The starting design is a 125-residue nanobody that sits against a Cro/C1-type helix-turn-helix DNA-binding domain from Filimonas lacunae, gripping it mainly with CDR2 and CDR3. All structures and effects on binding described here are computed predictions, not measurements.

Target sequence: MPRNSTYVKEGILTGKIKTWEQIFDLYSISWIALDSGFRNATLRKKSRDTADFNAKETLKLAALFGLTYGQLHKFNLKCTGNKEYFK

Starting nanobody: QVQLQESGGGLVQAGGSLRLSCAASGRTSSIFVMGWFRKAPGKEREFVAAIILKYDLIYYADSVKGRFAFSRDNAKNTVYLQMNSLKPEDTAVYYCVAQYKIRPYWYSDENFDYWGQGTQVTVSS

The two are predicted to dock like this:
């Protein structure tokens, strides 16, 4: 049976979710923090500036969502730099 | 606060198709998940399919994946379950279900806040 992480995976891969706020609609920040070992405040801060996620953190969250590292890394890049620097 | 009304059940031969409908009424703006469970004689209630309404994200149980298709009418508070390639083991009472919010194990019948009355689907061999 699927868990909330399955909805996050499908939303990311289909492009139907594009932000960490939308991830938290499907899989609460408290549950993600518990399941990943993040401090809640750290996860909240980095979700607002996804460039701050390091490689180990990205790998752990990707595994939690059932994604490859590259898939989550690409999502995180789309969340921050492209909007601000290309305008 | 929310009422769910199923329709579209009936008797069909194996290999046939049926389309179930579920209309939601009442305080429908609070619904986050809609879905379908089924109960066959001598079996536990079984998750069939669900949709996250805000994102149009759909999940199917493995036993129906590829055969059943979930959809909705954006202008109505109505969801549909198109059931194709029906088998005798699909015979069950089908219940429309809804949740206010997503929960950790949303696939459990205990986590759905609202249940319809059920509609019988019978697939003859």
């Amino acid at each position: 049976m699927p868990r909330n992480s399955t909805y996050v995976k499908e939303g990311i891969l289909t492009g139907k979710i594009k932000t960490w706020e939308q991830i938290f609609d499907l899989y609460s920040i408290s549950w993600i923090a518990l399941d990943s070992g993040f401090r809640n405040a750290t996860l909240r801060k980095k979700s607002r500036d996804t460039a701050d996620f390091n490689a180990k953190e990205t790998l752990k969250l990707a595994a939690l969502f059932g994604l490859t590292y590259g898939q989550l890394h690409k999502f995180n890049l789309k969340c921050t730099g492209n909007k601000e620097y290309f305008k | 606060q929310v009422q769910l009304q199923e329709s579209g059940g009936g008797l069909v031969q194996a290999g046939g198709s049926l389309r179930l409908s579920c209309a939601a009424s009442g305080r429908t703006s609070s619904i986050f998940v809609m879905g379908w469970f089924r109960k066959a004689p001598g079996k536990e209630r079984e998750f069939v399919a669900a949709i996250i309404l805000k994102y149009d994200l759909i999940y199917y149980a493995d036993s129906v994946k590829g055969r059943f298709a979930f959809s909705r009418d954006n202008a109505k508070n109505t969801v549909y379950l198109q059931m194709n390639s029906l088998k005798p083991e699909d015979t069950a009472v089908y219940y429309c279900v809804a949740q206010y919010k997503i929960r950790p194990y949303w696939y459990s019948d205990e986590n759905f806040d609202y249940w319809g009355q059920g509609t019988q689907v019978t697939v003859s061999s």

Numbering runs sequentially along each chain, with no antibody scheme. In CDR2, Tyr55 lies against target Ile17, Gln22, Asp25 and Leu26, Lys54 forms a salt bridge with Asp25, and Leu57 rests on Gly11 and Lys16. Binder Ile52 and Ile102 both cover target Tyr7 and Leu26, while CDR3 residues 103 to 107 mostly meet the target's N-terminal tail. Each mutant is compared with the parent sequence, the best design up to that point.

## Positions 52 and 106

Ile52Tyr/Trp106Ile scores below the parent sequence. In the parent, CDR2's Ile52 touches target Tyr7 and Leu26, and CDR3's Trp106 touches Pro2 and Tyr7. The mutant cannot be placed reliably. Tyrosine may crowd the first site, or isoleucine may underfill the second.

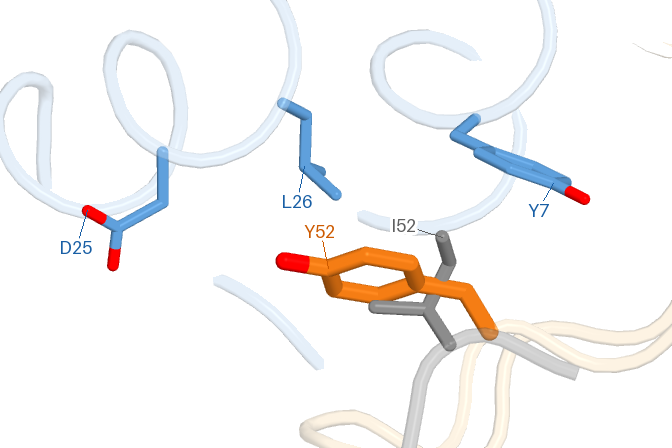
Ile52Tyr beside target Tyr7, Asp25 and Leu26, with the old side chain gray, the new one orange and target residues blue. Each close-up shows one of several predicted models, with close polar atoms joined by dashes; some don't hold up in repeat predictions, and the text doesn't count them.

## Position 55

Tyr55Gln scores far below the parent, with no dependable binding pose. The tyrosine contacts four target residues and hydrogen-bonds to Asp25. Glutamine can also donate a hydrogen bond, so the broad aromatic surface is probably what is missed.

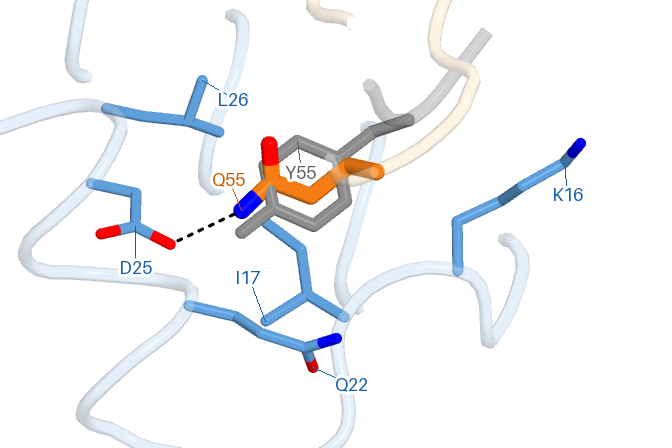
Tyr55Gln with target Lys16, Ile17, Gln22, Asp25 and Leu26.

## Position 105

Tyr105Glu scores level with the parent and is not kept. This CDR3 tyrosine lies against target Arg3 and hydrogen-bonds to it, whereas glutamate only grazes Asn4. Binder Tyr107 also loses target Met1. These tail contacts seem to contribute little.

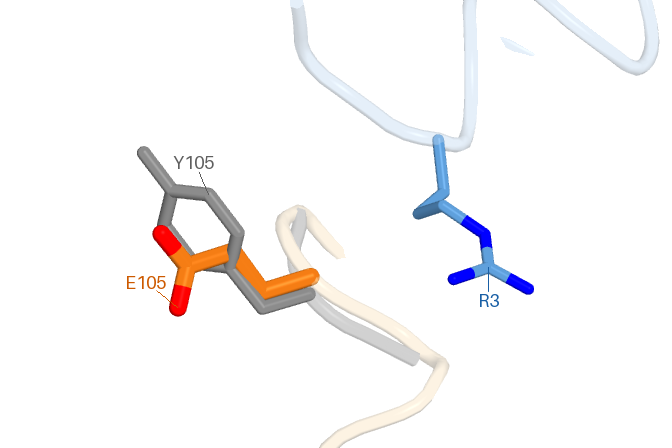
Tyr105Glu with target Arg3.

## Position 57

With Leu57Ser, the mutant scores far below the parent. Leucine covers target Gly11 and Lys16, and with serine the complex has no trustworthy pose. A helical glycine leaves room for a partner's nonpolar side chain, a role for which serine is probably too small and polar.

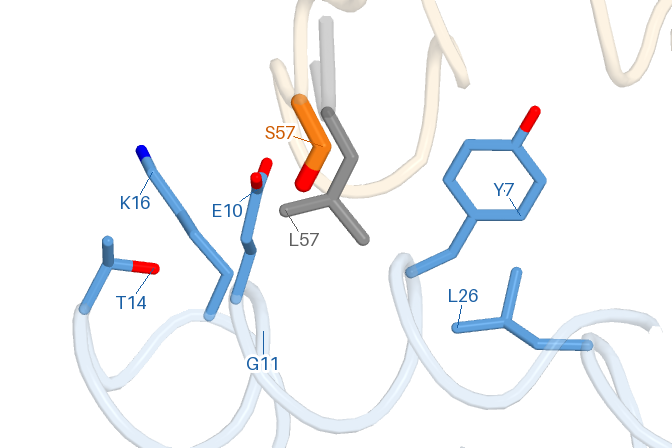
Leu57Ser with target Tyr7, Glu10, Gly11 and Lys16.

## Positions 59 and 105

Tyr59Trp/Tyr105His scores about the same as the parent, which stays. At CDR2 position 59, tryptophan retains target Thr6 and Tyr7 but loses Pro2. His105 exchanges the Arg3 contacts for a backbone hydrogen bond with Asn4. Together, the new rings offer no evident advantage.

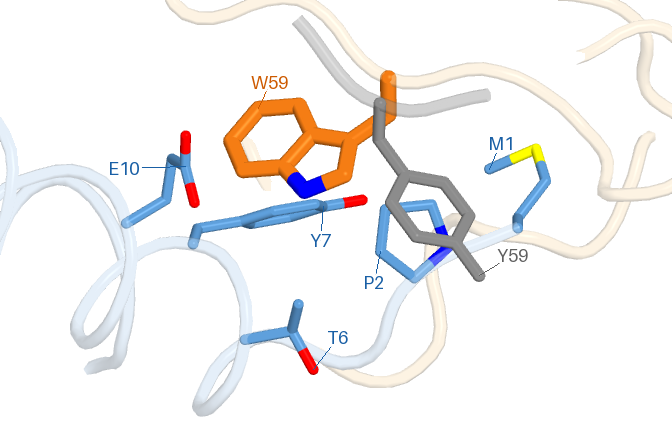
Tyr59Trp with target Pro2, Thr6, Tyr7 and Glu10.

## Positions 55, 106 and 107

Tyr55Lys/Trp106Tyr/Tyr107Gly scores far below the parent, and its placement is uncertain. It removes the ring beside target Asp25 and Leu26 and alters two residues that touch Pro2. Lysine might pair with Asp25, but the glutamine mutant suggests that losing Tyr55 could alone explain the drop.

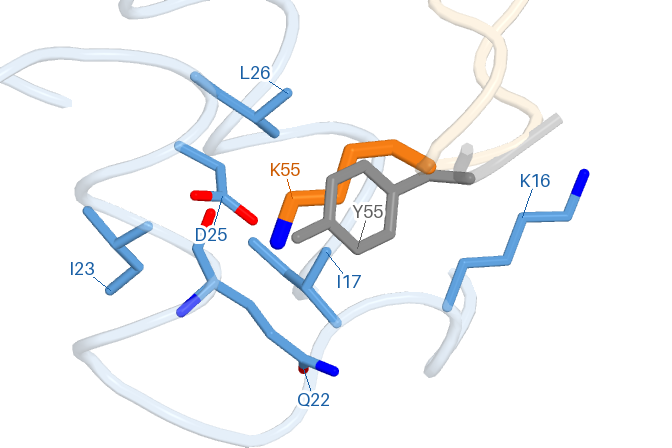
Tyr55Lys, laid onto the earlier design's pose, with target Ile17, Gln22, Asp25 and Leu26.

## Positions 50, 56 and 105

Ala50Gly/Asp56Gly/Tyr105Leu leaves the score essentially unchanged and is set aside. Position 50 has no stable target contact either way. Gly56 preserves the backbone hydrogen bond to target Lys16, which needs no side chain at 56. Leu105 lets go of Arg3, again suggesting that this contact is dispensable.

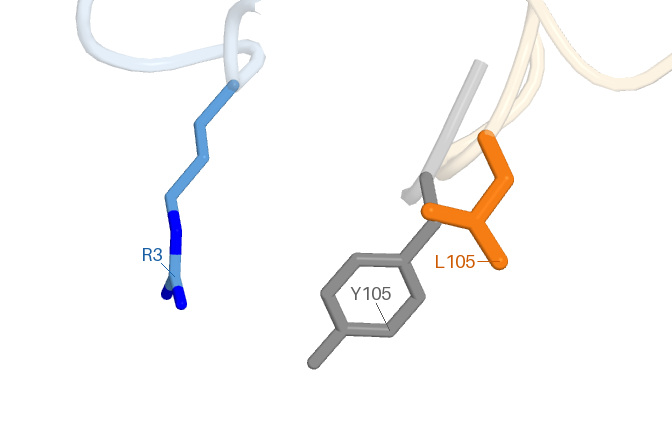
Tyr105Leu with target Arg3.

## Positions 57, 102 and 106

Leu57Val/Ile102Val/Trp106Pro scores above the parent and takes its place. Val57 keeps target Gly11 and Lys16 and adds Tyr7 and Glu10, as though a shorter, branched side chain nestles closer to the helix. Val102 leaves Tyr7 and Leu26 and just brushes Asp25, while Pro106 has no lasting contact.

Elsewhere, binder Phe37, Phe47 and Tyr105 gain target Met1, Pro2 and Trp31, respectively. Binder Phe32 loses Asp25, and Asp56 loses its bond to Lys16. Valine 57 is a plausible contributor, but this mutant cannot separate the swaps.

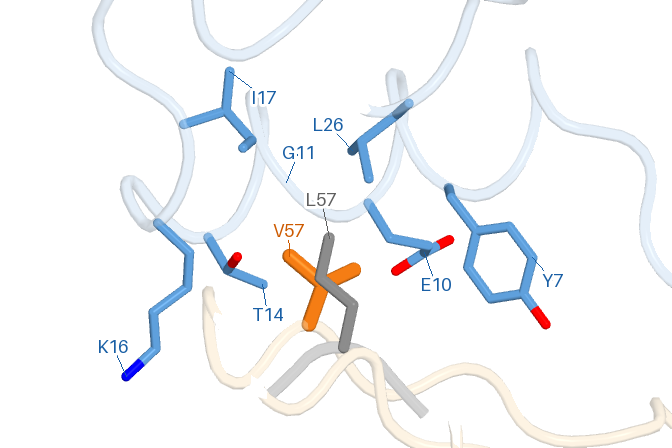
Leu57Val with target Tyr7, Glu10, Gly11 and Lys16.

## Positions 32 and 106

Phe32Leu/Pro106Tyr scores below the new parent. Tyr106 reaches target Pro2 and Trp31 and hydrogen-bonds to Asp35. However, CDR1's Leu32 scarcely reaches the Leu26 that phenylalanine covered, and binder Tyr55 loses Ile17. The added contacts may not compensate for looser packing around Leu26 and Ile17.

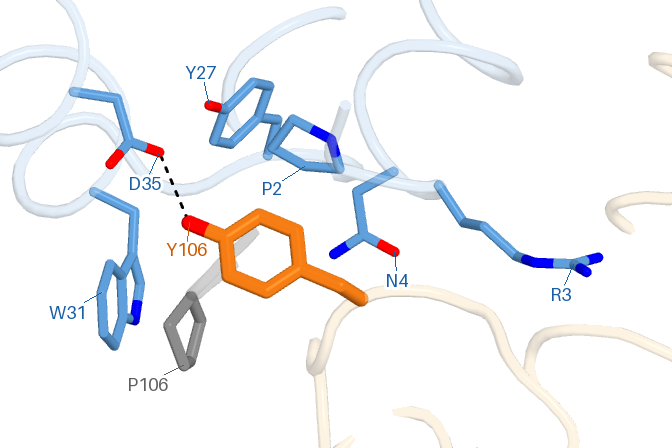
Pro106Tyr, with the old binder laid onto the new pose, near target Pro2, Trp31 and Asp35.

## Positions 105 and 112

For Tyr105Asn/Phe112Tyr, the score falls far below the parent's, and no convincing pose emerges. These CDR3 residues had rested on target Trp31 and Met1, respectively. Position 105 tolerated swaps earlier, but its partner has since changed. Either losing that ring or adding a hydroxyl at 112 could be responsible.

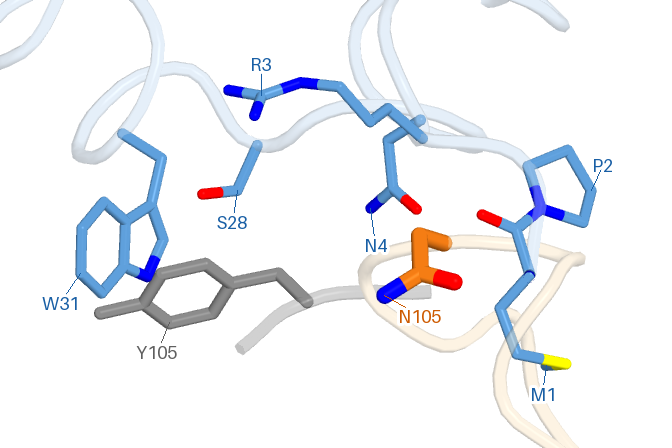
Tyr105Asn, laid onto the earlier design's pose, with target Arg3, Asn4 and Trp31.

## Positions 56 and 59

Asp56Glu/Tyr59Ser scores above the parent and is carried forward. Either acid at 56 makes only glancing contact with target Lys16. Tyr59 spanned Pro2, Thr6, Tyr7 and Glu10, whereas serine touches just Tyr7. The contacts do not explain the gain, though a smaller residue may let CDR2 settle more comfortably.

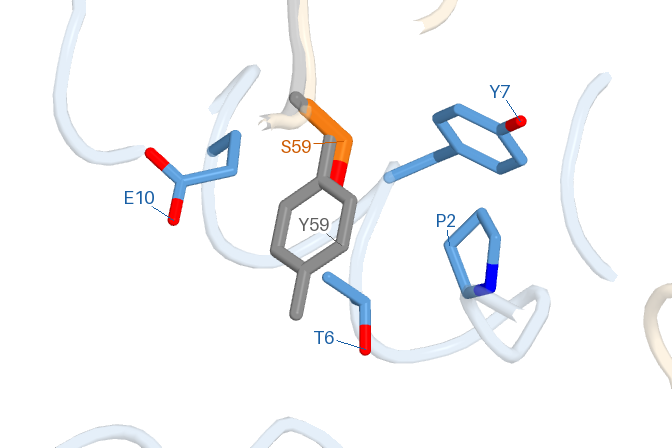
Tyr59Ser with target Pro2, Thr6, Tyr7 and Glu10.

## Position 57 again

Val57Leu, restoring the original residue, scores below the parent. Both side chains contact target Tyr7, Glu10, Gly11 and Lys16, but leucine touches Leu26 in place of Ile17. Binder Glu56 gains a backbone hydrogen bond to Lys16 and Ser59 a hydrogen bond to Tyr7, while Tyr105 loses Trp31. This single swap isolates a preference for valine, probably one of shape, that extra hydrogen bonds do not overcome.

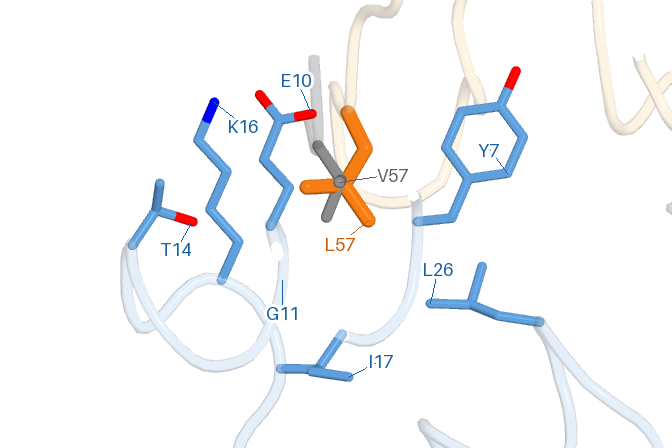
Val57Leu with target Tyr7, Gly11, Lys16, Ile17 and Leu26.

## Positions 34, 57 and 109

Met34Ile/Val57Leu/Asp109Glu also scores below the parent. Positions 34 in CDR1 and 109 in CDR3 have no steady hold on the target before or after, while Leu57 loses target Tyr7 and Ile17. Binder Glu56 gains its backbone bond to Lys16, and Arg103 loses one to Asn4. Leucine is the likeliest cause, given its effect alone.

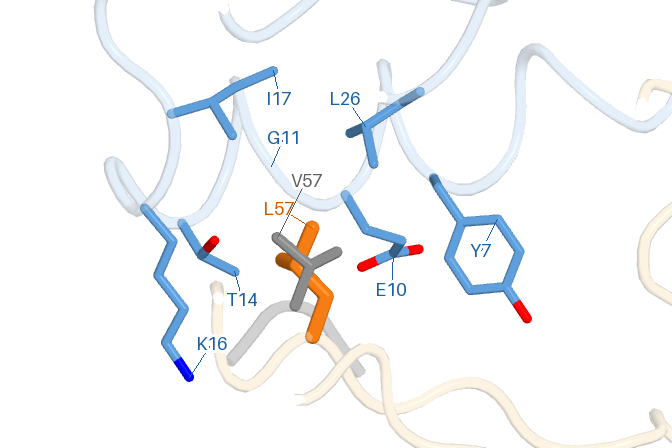
Val57Leu with target Tyr7, Glu10, Gly11, Lys16 and Ile17.

## Positions 57 and 108

Val57Thr/Ser108Asp scores far below the parent and lacks a reliable pose. Threonine resembles valine in shape but brings a hydroxyl to the site around target Gly11. CDR3's Ser108 had no regular contact. The serine mutant at 57 makes polarity there the likely problem, although Asp108 may contribute.

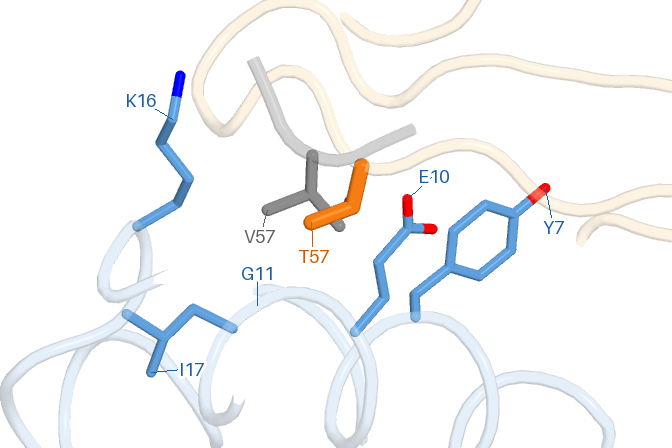
Val57Thr with target Tyr7, Glu10, Gly11, Lys16 and Ile17.

## Positions 108 and 109

Ser108Glu/Asp109Leu scores on a par with the parent and is not adopted. Glu108 stays clear of the target, and Leu109 skims Met1 and Asn4. Binder Lys101 gains a salt bridge and a hydrogen bond with target Asp25, while Arg103 loses Asn4 and Tyr105 loses Trp31. An acid at 108 seems tolerable, strengthening the case against Thr57.

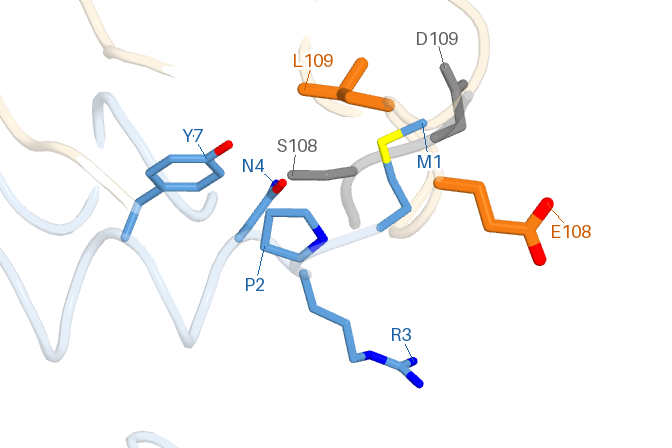
Ser108Glu/Asp109Leu with target Met1, Pro2, Arg3 and Asn4.

## Position 103

Arg103Tyr scores above the parent and succeeds it. This CDR3 position gives up its backbone hydrogen bond to target Asn4, and the tyrosine only lightly touches Tyr7 and Leu26. The pose shifts, however: binder Pro104 forms a backbone-to-backbone hydrogen bond with Tyr7 and rests on Tyr27, while Tyr105 moves from Trp31 to Thr6. The benefit probably comes from reseating the loop.

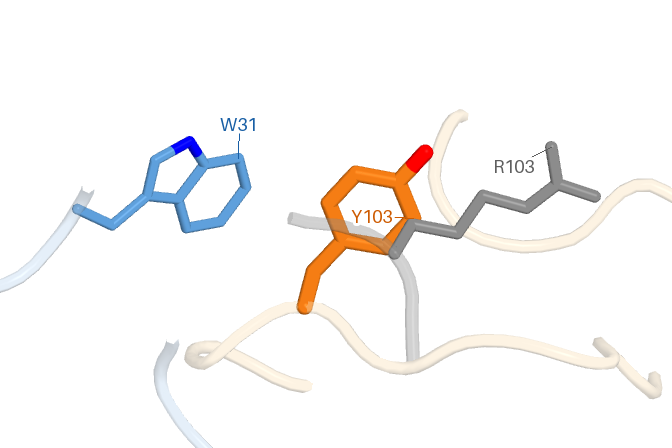
Arg103Tyr with target Trp31.

## Position 99

Gln99Glu scores below the parent. Neither residue, at the base of CDR3, makes a steady target contact, yet the pose moves. Binder Pro104 loses its bond to target Tyr7, Pro106 loses Tyr7, and Tyr105 returns from Thr6 to Trp31. Ser108 gains a backbone hydrogen bond to Arg3. The new charge may disturb the loop indirectly.

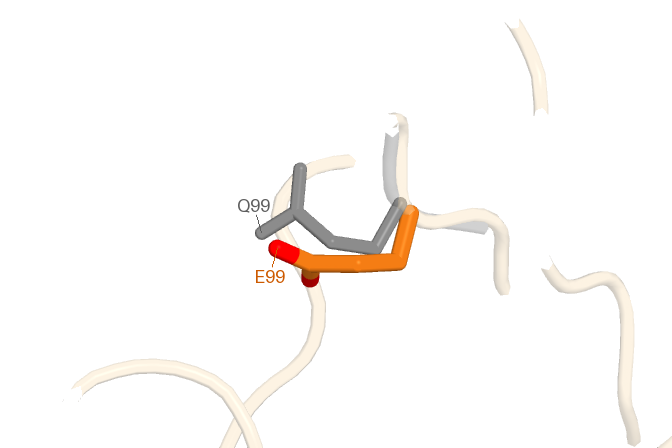
Gln99Glu, with no target residue close enough to be drawn.

## The resulting design

The best design carries Asp56Glu/Leu57Val/Tyr59Ser/Ile102Val/Arg103Tyr/Trp106Pro. It scores far above the start, and its interface is predicted with confidence.

Final nanobody: QVQLQESGGGLVQAGGSLRLSCAASGRTSSIFVMGWFRKAPGKEREFVAAIILKYEVISYADSVKGRFAFSRDNAKNTVYLQMNSLKPEDTAVYYCVAQYKVYPYPYSDENFDYWGQGTQVTVSS

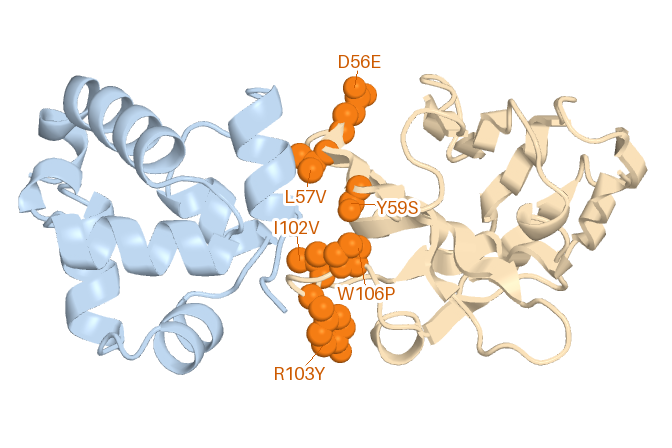
The whole final complex, with the target pale blue, the binder pale orange and side chains that differ from the start as orange spheres.

The predictions favor an interface centered on target Tyr7 and Leu26. Binder Ile52 and Val102 cover both, Phe32 adds to the packing on Leu26, and Ala50, Ser59 and Pro106 surround Tyr7. CDR2 needs the aromatic Tyr55 and a compact, nonpolar valine at 57 against Gly11, with Lys54 and Tyr55 providing polar partners for Asp25. In CDR3, tyrosine at 103 favors a pose in which Pro104 bonds to the Tyr7 backbone and Tyr105 hydrogen-bonds to target Tyr27.

The predictions argue against replacing the ring at 55, placing a polar residue or the longer leucine at 57, and introducing an acid at 99. Swaps at 32, 52 and 112 warrant caution, though they were tested only in combinations. Extra contacts with the tip of the target's N-terminal tail appear to be worth less than a close fit around Tyr7, Gly11 and Leu26.